Researcher: The target is a DUF2188 domain-containing protein from Stenotrophomonas.

Target sequence: MVITVQCKARHWSVLHPQSPDVARYARGAEAFDAAAALALEHHRRTGQRSTVRVEALGNSVEALHVGG

Starting nanobody: QVQLQESGGGLVQPGGSLRLSCAASGFPFSKYYMYWVRQAPEKGLEWVSTISDSGGSEYYKDSVKGRFTVSRDNAKNTLYLQMNSLKPEDAAQYYCARLDLDGGEAFYRGQGTQVTVSS

Predicted starting complex, target first:
């Protein structure tokens, strides 16, 4: 599962592939911490690989990857 | 200009320890999450650990938990990775990287430092 943290128009969003809701945050650190908690919980509950991808300025990095 | 310089790599036997350092300049280090990635020959980049701006949160790849400790000294603009109980699978080029959570670029990293674990 890949959870994406992205910044658009100075708003930070957490995109969960299994949820239609987009959680929004004022600060990137808050978005990252929320995404990390989701990835860790998914891995703990299911044993599946979970990744936090951070997207900014058209680039992306994996800044957390558990279960793999 | 953002600059990151890794050091502290070397040759070590299985079970040994190394402490990597990452000297940061050209940006307000204490305001950024930082992370470590590594790359073994003929493999892609592999995430190792992430640390929050204050150092209050630490995240680790499963296979290094309990063996590696990420830390930072914001007064010295330095990121650290203490690696204990090293295994042959830990041998790689290690890079520190800045995680941009304020809208900038998210892929600044240093030139790396080599960790070699001989069997």
């Amino acid at each position: 599962m890949v959870i994406t943290v992205q910044c658009k128009a100075r708003h930070w969003s957490v995109l969960h592939p299994q949820s239609p809701d987009v959680a929004r945050y004022a600060r990137g650190a808050e978005a990252f911490d929320a995404a990390a908690a989701l990835a860790l919980e998914h891995h703990r509950r299911t044993g599946q690989r979970s990744t936090v991808r951070v997207e900014a300025l058209g680039n992306s990095v994996e800044a957390l990857h558990v279960g793999g | 200009q953002v600059q990151l310089q890794e050091s502290g790599g070397g040759l070590v036997q299985p079970g040994g320890s190394l402490r990597l350092s990452c000297a940061a300049s050209g940006f307000p280090f204490s305001k950024y999450y930082m992370y470590w990635v590594r790359q073994a020959p003929e493999k892609g980049l592999e995430w190792v650990s992430t640390i929050s701006d204050s150092g209050g949160s630490e995240y680790y790849k499963d296979s290094v938990k309990g063996r590696f400790t990420v830390s930072r000294d914001n007064a010295k603009n330095t990121l650290y990775l203490q690696m204990n109980s090293l295994k042959p699978e830990d041998a790689a080029q290690y890079y520190c990287a800045r995680l941009d959570l304020d809208g900038g670029e998210a892929f600044y990293r240093g030139q790396g430092t080599q960790v070699t674990v001989s069997s």

Modeller: All structures and binding effects here are predictions, not measurements, and may be mistaken.

Researcher: Numbering along the chain, the first mutant changes binder tyrosine 35 to valine and leucine 99 to tryptophan. Tyr35 rests on target Val61, and Leu99 on target Phe32, Val54 and Ala63. What happens?

Modeller: Predicted affinity falls sharply, and no reliable binding pose emerges. Tryptophan may crowd a hydrophobic patch that fits leucine, but the valine could also be responsible.

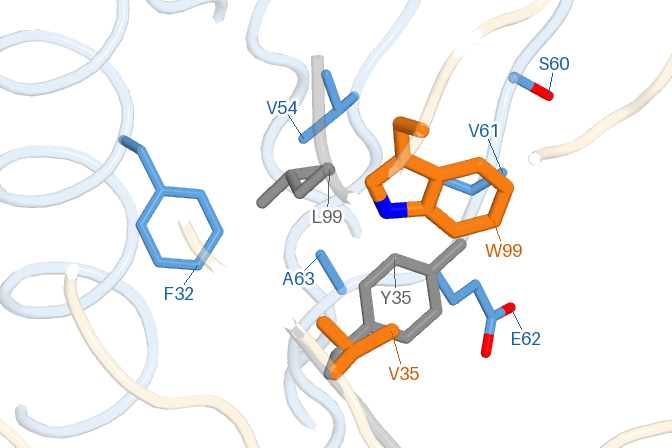
Leucine 99 to tryptophan and tyrosine 35 to valine near target Phe32, Val54 and Val61, with old side chains gray, new ones orange and target residues blue. Here and below, any dashes link polar atoms that lie close in one sampled model; the text counts only contacts that most of the models share.

Researcher: What about lysine 31 to aspartate, tyrosine 59 to tryptophan and alanine 106 to leucine? Only Tyr59 has steady partners, target Phe32, Ala36, Leu40 and Leu64.

Modeller: Predicted binding is greatly reduced. The nanobody has no dependable placement, so contacts cannot separate the charge reversal from the two larger side chains.

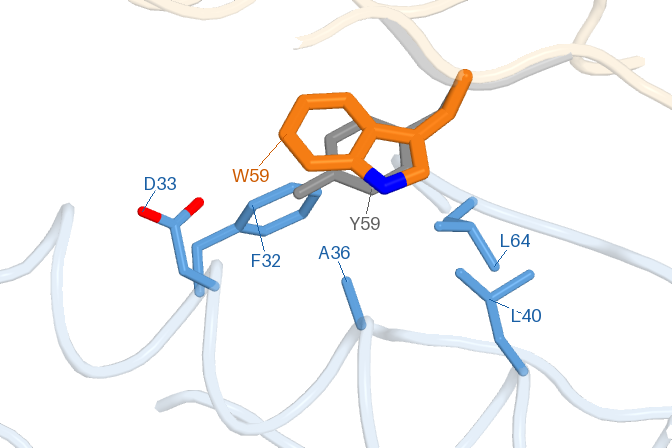
Tyrosine 59 to tryptophan beside target Phe32, Ala36, Leu40 and Leu64.

Researcher: Next are tyrosine 33 to aspartate, tyrosine 59 to phenylalanine and glycine 104 to asparagine. Binder Tyr33 lies against target Ala29, Phe32 and Asp33, hydrogen bonding to that aspartate. Tyr59 covers its hydrophobic patch, and Gly104 grazes target Ala56 and Leu57.

Modeller: Predicted affinity is much lower, with no trustworthy pose. One plausible cause is replacing a hydrogen bond donor with a negative charge beside target Asp33.

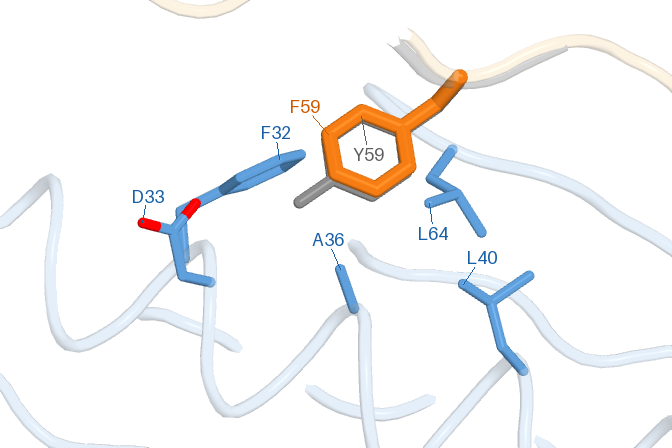
Tyrosine 59 to phenylalanine beside target Phe32, Ala36, Leu40 and Leu64.

Researcher: And serine 57 to arginine with phenylalanine 107 to glycine? Ser57 has no steady partner, while Phe107 leans on target Asn59 and Val61.

Modeller: Predicted binding is essentially unchanged, so the start remains the running best. Arg57 forms a salt bridge with target Asp33, while Gly107 only brushes target Val61. The new charge pair may offset the lost packing.

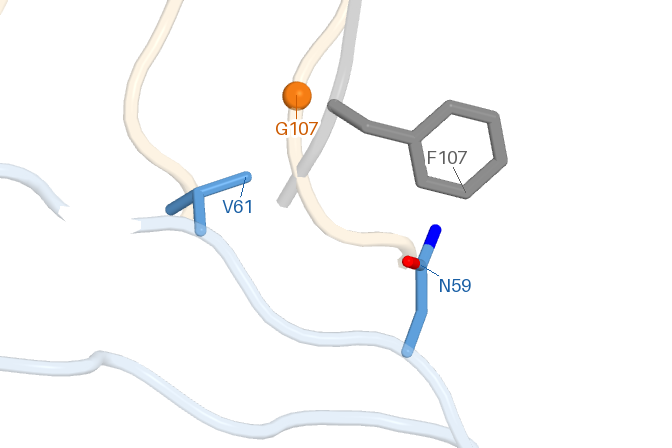
Phenylalanine 107 to glycine near target Asn59 and Val61.

Researcher: Suppose serine 57 to arginine and phenylalanine 107 to glycine come with tyrosine 59 to tryptophan, at the CDR2 position covering target Phe32, Ala36, Leu40 and Leu64.

Modeller: Predicted affinity rises, and all three mutations enter the running best. Trp59 sits against target Phe32, Ala36 and Leu64. Arg57 only grazes target Asp33, Gly107 has no steady contact, and binder Asp62 loses its hydrogen bond to target His43. Tryptophan alone distinguishes this mutant from the previous one, so it appears to help in this background. Its broader ring may cover the hydrophobic surface better, though it gains no new partners.

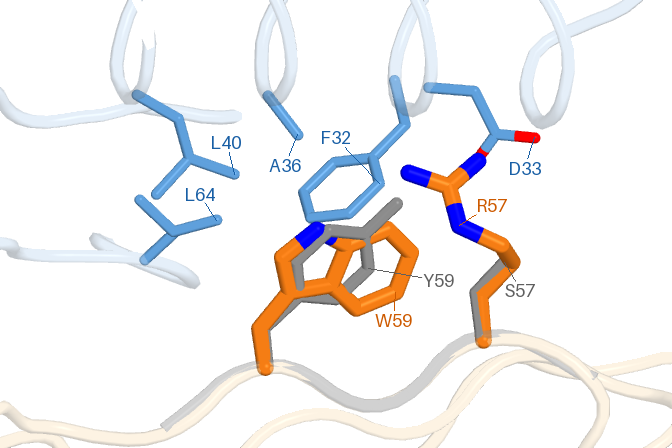
Tyrosine 59 to tryptophan and serine 57 to arginine near target Phe32, Asp33, Ala36 and Leu64.

Researcher: From there, how do tyrosine 33 to isoleucine and tryptophan 59 to isoleucine fare? Both rings touch target Phe32, and the tyrosine bonds to target Asp33.

Modeller: Predicted affinity decreases steeply, leaving the pose uncertain. Isoleucine is hydrophobic too, so these sites may need flat rings or the hydroxyl as well.

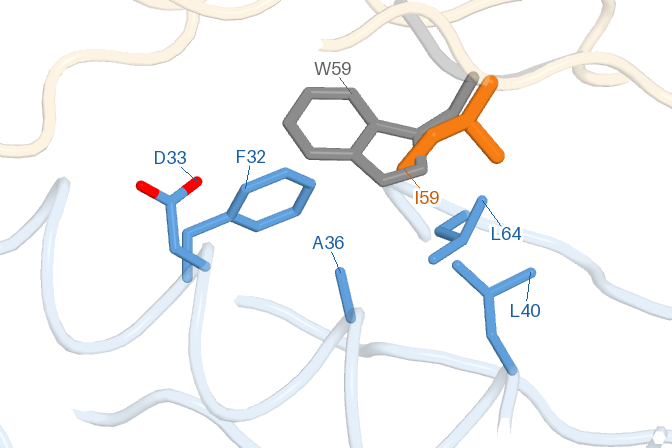
Tryptophan 59 to isoleucine beside target Phe32, Ala36 and Leu64.

Researcher: Take tyrosine 33 to phenylalanine and threonine 50 to phenylalanine. Both old residues touch target Phe32, and they hydrogen bond to target Asp33 and the Ala63 backbone, respectively.

Modeller: Predicted binding is strongly reduced, and no convincing complex forms. Phenylalanine's side chain can make neither hydrogen bond, and a ring may not fit in threonine's space.

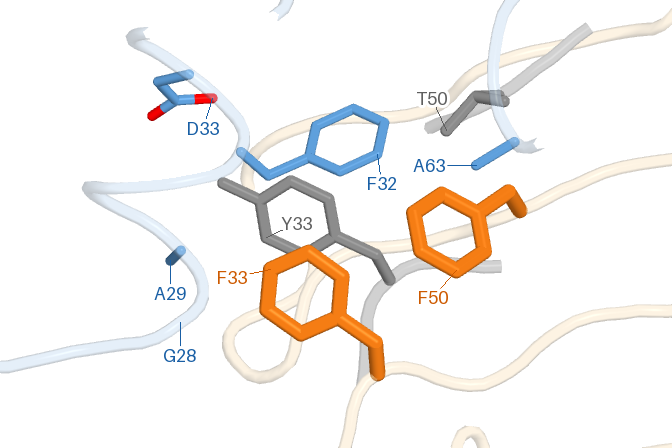
Tyrosine 33 to phenylalanine and threonine 50 to phenylalanine near target Phe32, Asp33 and Ala63.

Researcher: What of tryptophan 59 to tyrosine with leucine 101 to aspartate? Trp59 meets target Phe32, Ala36 and Leu64, while Leu101, in CDR3, meets target Gly28, Phe32 and Val54.

Modeller: Predicted affinity is far lower, without a reliable pose. Tyrosine was compatible with the starting interface, so suspicion falls mainly on burying aspartate's charge against nonpolar residues.

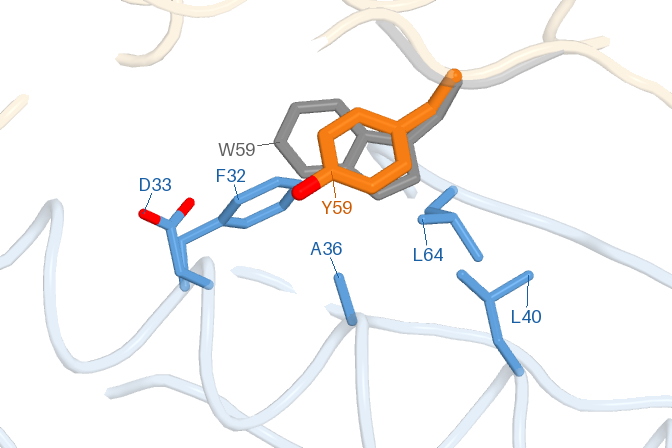
Tryptophan 59 to tyrosine beside target Phe32, Ala36 and Leu64.

Researcher: Another mutant combines tyrosine 35 to phenylalanine, leucine 101 to isoleucine and glycine 104 to leucine. Tyr35 now only brushes target Val61, Leu101 contacts target Gly28, Phe32 and Val54, and Gly104 skims target Ala56 and Leu57.

Modeller: Predicted affinity falls a long way, and the placement is unresolved. Isoleucine's different branching or the loss of a flexible glycine might distort CDR3, but no mutation is isolated.

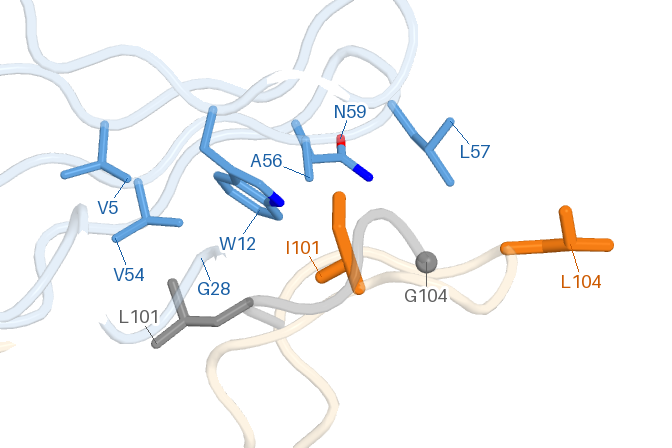
Leucine 101 to isoleucine and glycine 104 to leucine near target Gly28, Val54, Ala56 and Leu57.

Researcher: And leucine 99 to tyrosine with aspartate 102 to tryptophan? Leu99 nestles against target Phe32, Val54 and Ala63, and Asp102 just reaches target Trp12.

Modeller: There is a large decrease in predicted affinity, with no dependable pose. As with tryptophan at 99, an aromatic ring may be too bulky, although the change at 102 could contribute.

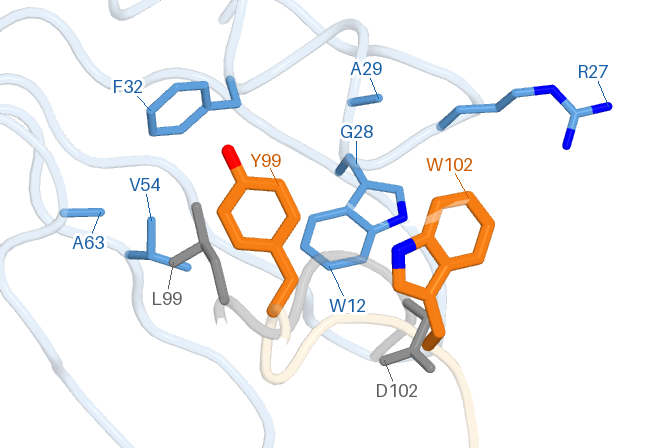
Leucine 99 to tyrosine and aspartate 102 to tryptophan near target Trp12, Phe32, Val54 and Ala63.

Researcher: What about aspartate 102 to threonine and alanine 106 to leucine? Asp102 lightly touches target Trp12, as Ala106 does target Ala56 and Asn59.

Modeller: Predicted binding is improved, and both mutations join the running best. Leu106 spreads across target Val54, Glu55, Ala56, Asn59 and Val61, and binder Leu101 picks up target Ala29. Thr102 still only skims Trp12. The likelier contributor is leucine, reaching a strand surface that alanine is too short to cover, though the two are not separated.

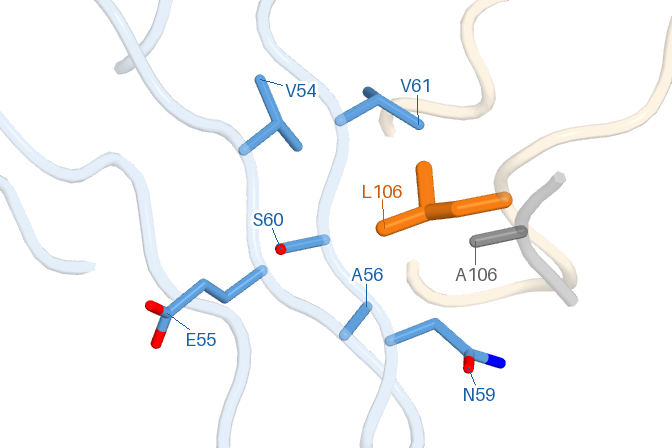
Alanine 106 to leucine beside target Val54, Glu55, Ala56, Asn59 and Val61.

Researcher: Next come tyrosine 35 to isoleucine and tryptophan 59 to valine. Tyr35 grazes target Val61, and Trp59 covers target Phe32, Ala36 and Leu64.

Modeller: Predicted affinity falls heavily, and the pose is uncertain. Valine is probably too small to span the target's helix and strand as a ring does; losing Tyr35 may also matter.

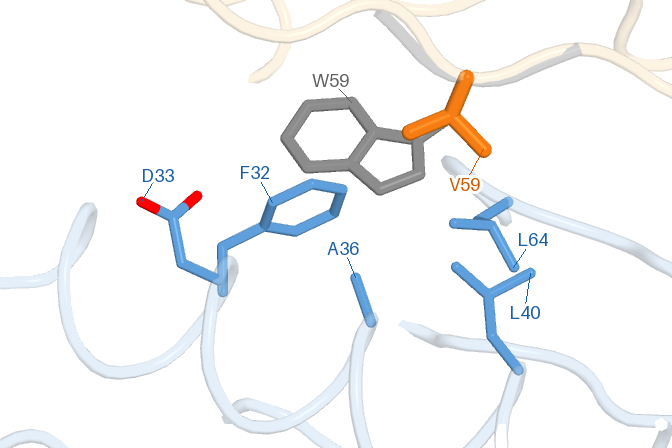
Tryptophan 59 to valine beside target Phe32, Ala36 and Leu64.

Researcher: How about tyrosine 33 to asparagine with leucine 99 to isoleucine? Tyr33 meets target Ala29, Phe32 and Asp33, and Leu99 meets target Phe32, Val54 and Ala63.

Modeller: Predicted binding is much reduced, with no credible placement. Asparagine can hydrogen bond but probably lacks tyrosine's reach, while isoleucine keeps leucine's size in a shape that may fit poorly.

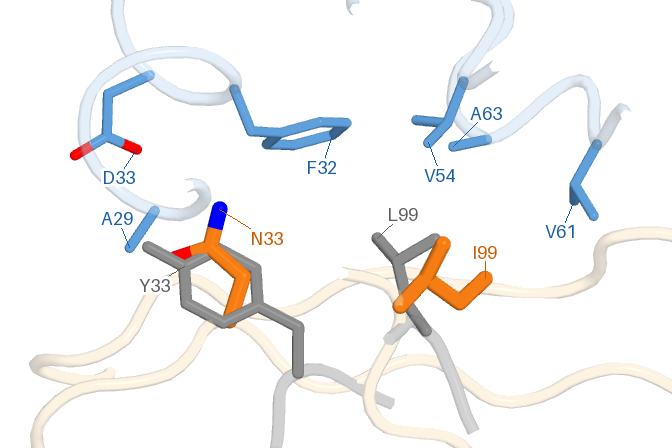
Leucine 99 to isoleucine and tyrosine 33 to asparagine near target Phe32, Asp33, Val54 and Ala63.

Researcher: At those same positions around target Phe32, what do tyrosine 33 to isoleucine and leucine 99 to phenylalanine do?

Modeller: Again predicted affinity is far lower and the pose unreliable. A ring added at 99 apparently cannot replace the one removed at 33, and isoleucine offers target Asp33 no hydrogen bond.

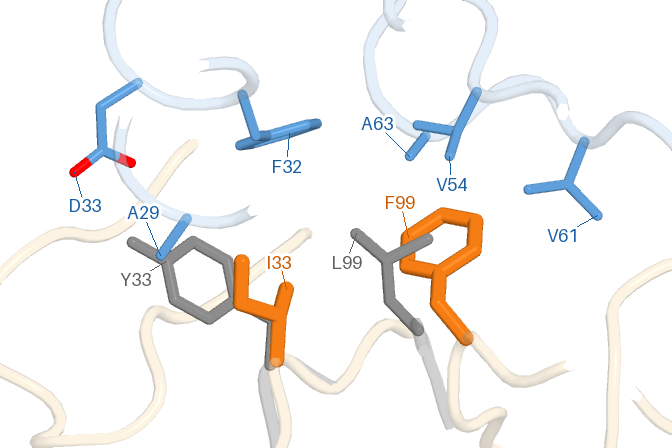
Leucine 99 to phenylalanine and tyrosine 33 to isoleucine near target Phe32, Asp33, Val54 and Ala63.

Researcher: Consider tyrosine 33 to asparagine with glycine 103 to threonine. Tyr33 bonds to target Asp33, and Gly103 lightly contacts target Cys7, Trp12, Ala56 and Leu57.

Modeller: Predicted affinity decreases greatly, without a settled pose. Losing the tyrosine is the recurring suspect, though threonine could also crowd or stiffen CDR3.

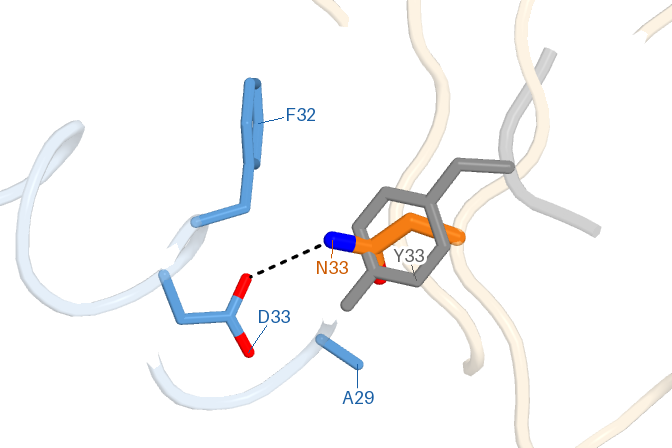
Tyrosine 33 to asparagine beside target Ala29, Phe32 and Asp33.

Researcher: And tyrosine 33 to leucine with tyrosine 35 to tryptophan? The first lies on the target helix at Ala29, Phe32 and Asp33, and the second brushes target Val61.

Modeller: Predicted binding is severely reduced, and no clear arrangement emerges. Leucine lacks the hydroxyl, and tryptophan may overfill position 35; either could explain it.

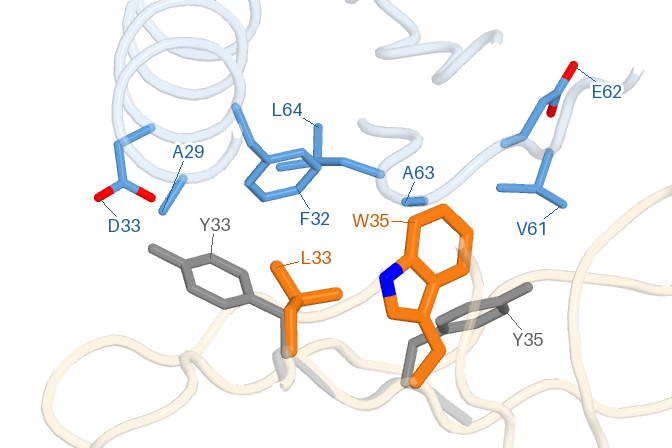
Tyrosine 33 to leucine and tyrosine 35 to tryptophan near target Ala29, Phe32, Asp33 and Val61.

Researcher: What happens with glutamate 58 to isoleucine and threonine 102 to histidine? Glu58 has no steady partner, and Thr102 skims target Trp12.

Modeller: Predicted affinity increases, making this the running best. Ile58 has no lasting contact either, and His102 only grazes Trp12, so the contacts do not explain the gain. Removing a negative charge between binder Arg57 and Trp59 might help indirectly.

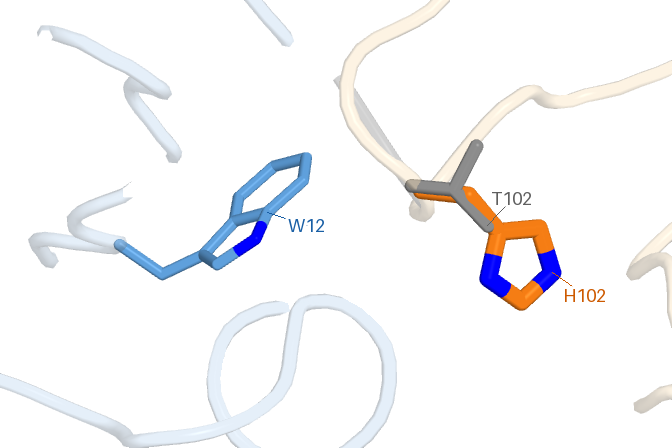
Threonine 102 to histidine beside target Trp12.

Researcher: Take tyrosine 35 to alanine and leucine 106 to glutamate. Tyr35 lightly touches target Val61 and Glu62, while Leu106 covers target Val54, Glu55, Ala56, Asn59 and Val61.

Modeller: Predicted affinity falls sharply. Neither new residue holds a steady contact, and binder Leu99 loses target Val54, although Tyr33 gains packing against target Asp33. Glutamate probably suits this largely nonpolar patch poorly, especially near target Glu55, and alanine may leave a gap.

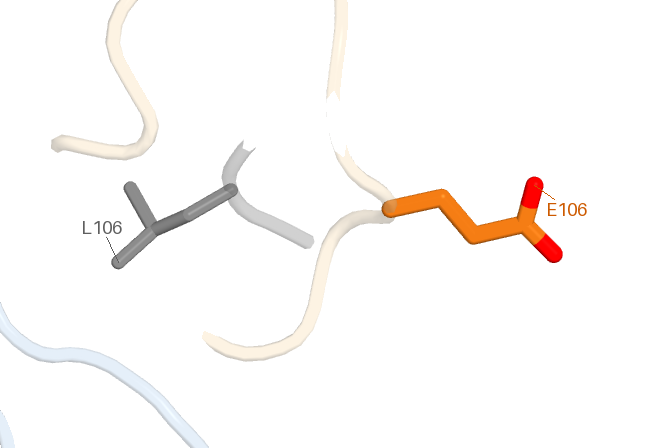
Leucine 106 to glutamate, with no target residue close enough to be drawn.

Researcher: What about tryptophan 59 to lysine and leucine 101 to glutamine? Trp59 now rests on target Phe32, Ala36, Leu40 and Leu64, and Leu101 on target Gly28, Phe32 and Val54.

Modeller: Predicted affinity is much lower, with no trustworthy pose. Both mutations bring polar groups to the hydrophobic surface around target Phe32, where shedding their water is probably costly.

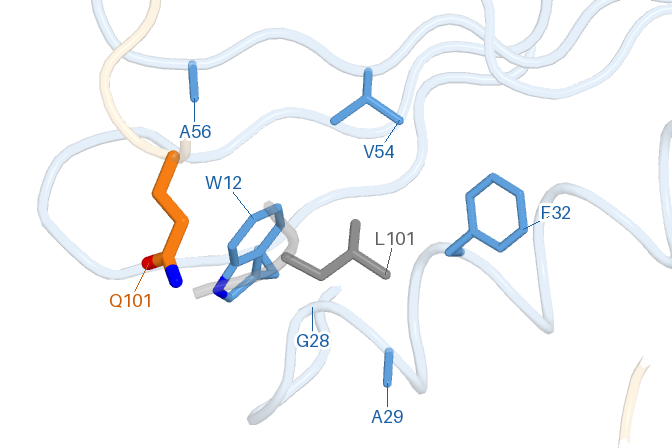
Leucine 101 to glutamine beside target Gly28, Phe32 and Val54.

Researcher: Which design is best overall?

Modeller: It carries serine 57 to arginine, glutamate 58 to isoleucine, tyrosine 59 to tryptophan, aspartate 102 to histidine, alanine 106 to leucine and phenylalanine 107 to glycine. Its predicted affinity is far higher than the start's, and its interface is modelled with confidence.

Final sequence: QVQLQESGGGLVQPGGSLRLSCAASGFPFSKYYMYWVRQAPEKGLEWVSTISDSGGRIWYKDSVKGRFTVSRDNAKNTLYLQMNSLKPEDAAQYYCARLDLHGGELGYRGQGTQVTVSS

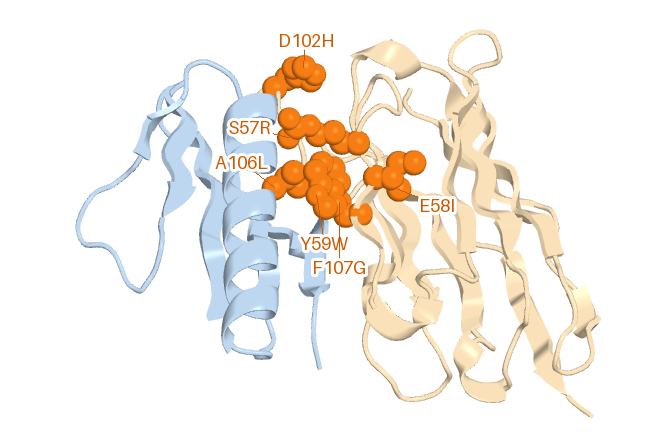
The whole final complex, with the target pale blue, the binder pale orange and side chains that differ from the start as orange spheres.

Researcher: So what does this target want from a binder?

Modeller: The predictions favor closely fitted hydrophobic side chains around target Phe32: tyrosine at binder position 33, tryptophan at 59, and leucines at 99 and 101. Another leucine at 106 extends that cover across the target's strands at Val54, Ala56 and Val61.

Polar contacts border this core. In the final model, target Asp33 takes a hydrogen bond from Tyr33 and a salt bridge from Arg57. Binder Trp47 and Thr50 bond to the backbone of target Ala63, and binder Asp62 to target His43 and the Gly67 backbone. Trp47 and Asp62 are never mutated, so their importance is inferred from contacts alone.

The predictions disfavor every mutant that replaces binder Tyr33, Tyr35, Leu99 or Leu101, even conservatively. They also argue against nonaromatic residues at 59, a ring at 50, negative charge at 106 and replacing the glycines at 103 and 104. These mutations all come with others, so individual blame is uncertain. Trp59 and Leu106 show why that matters: both belong to the best design, yet predicted binding is greatly reduced when they accompany lysine 31 to aspartate in the starting background.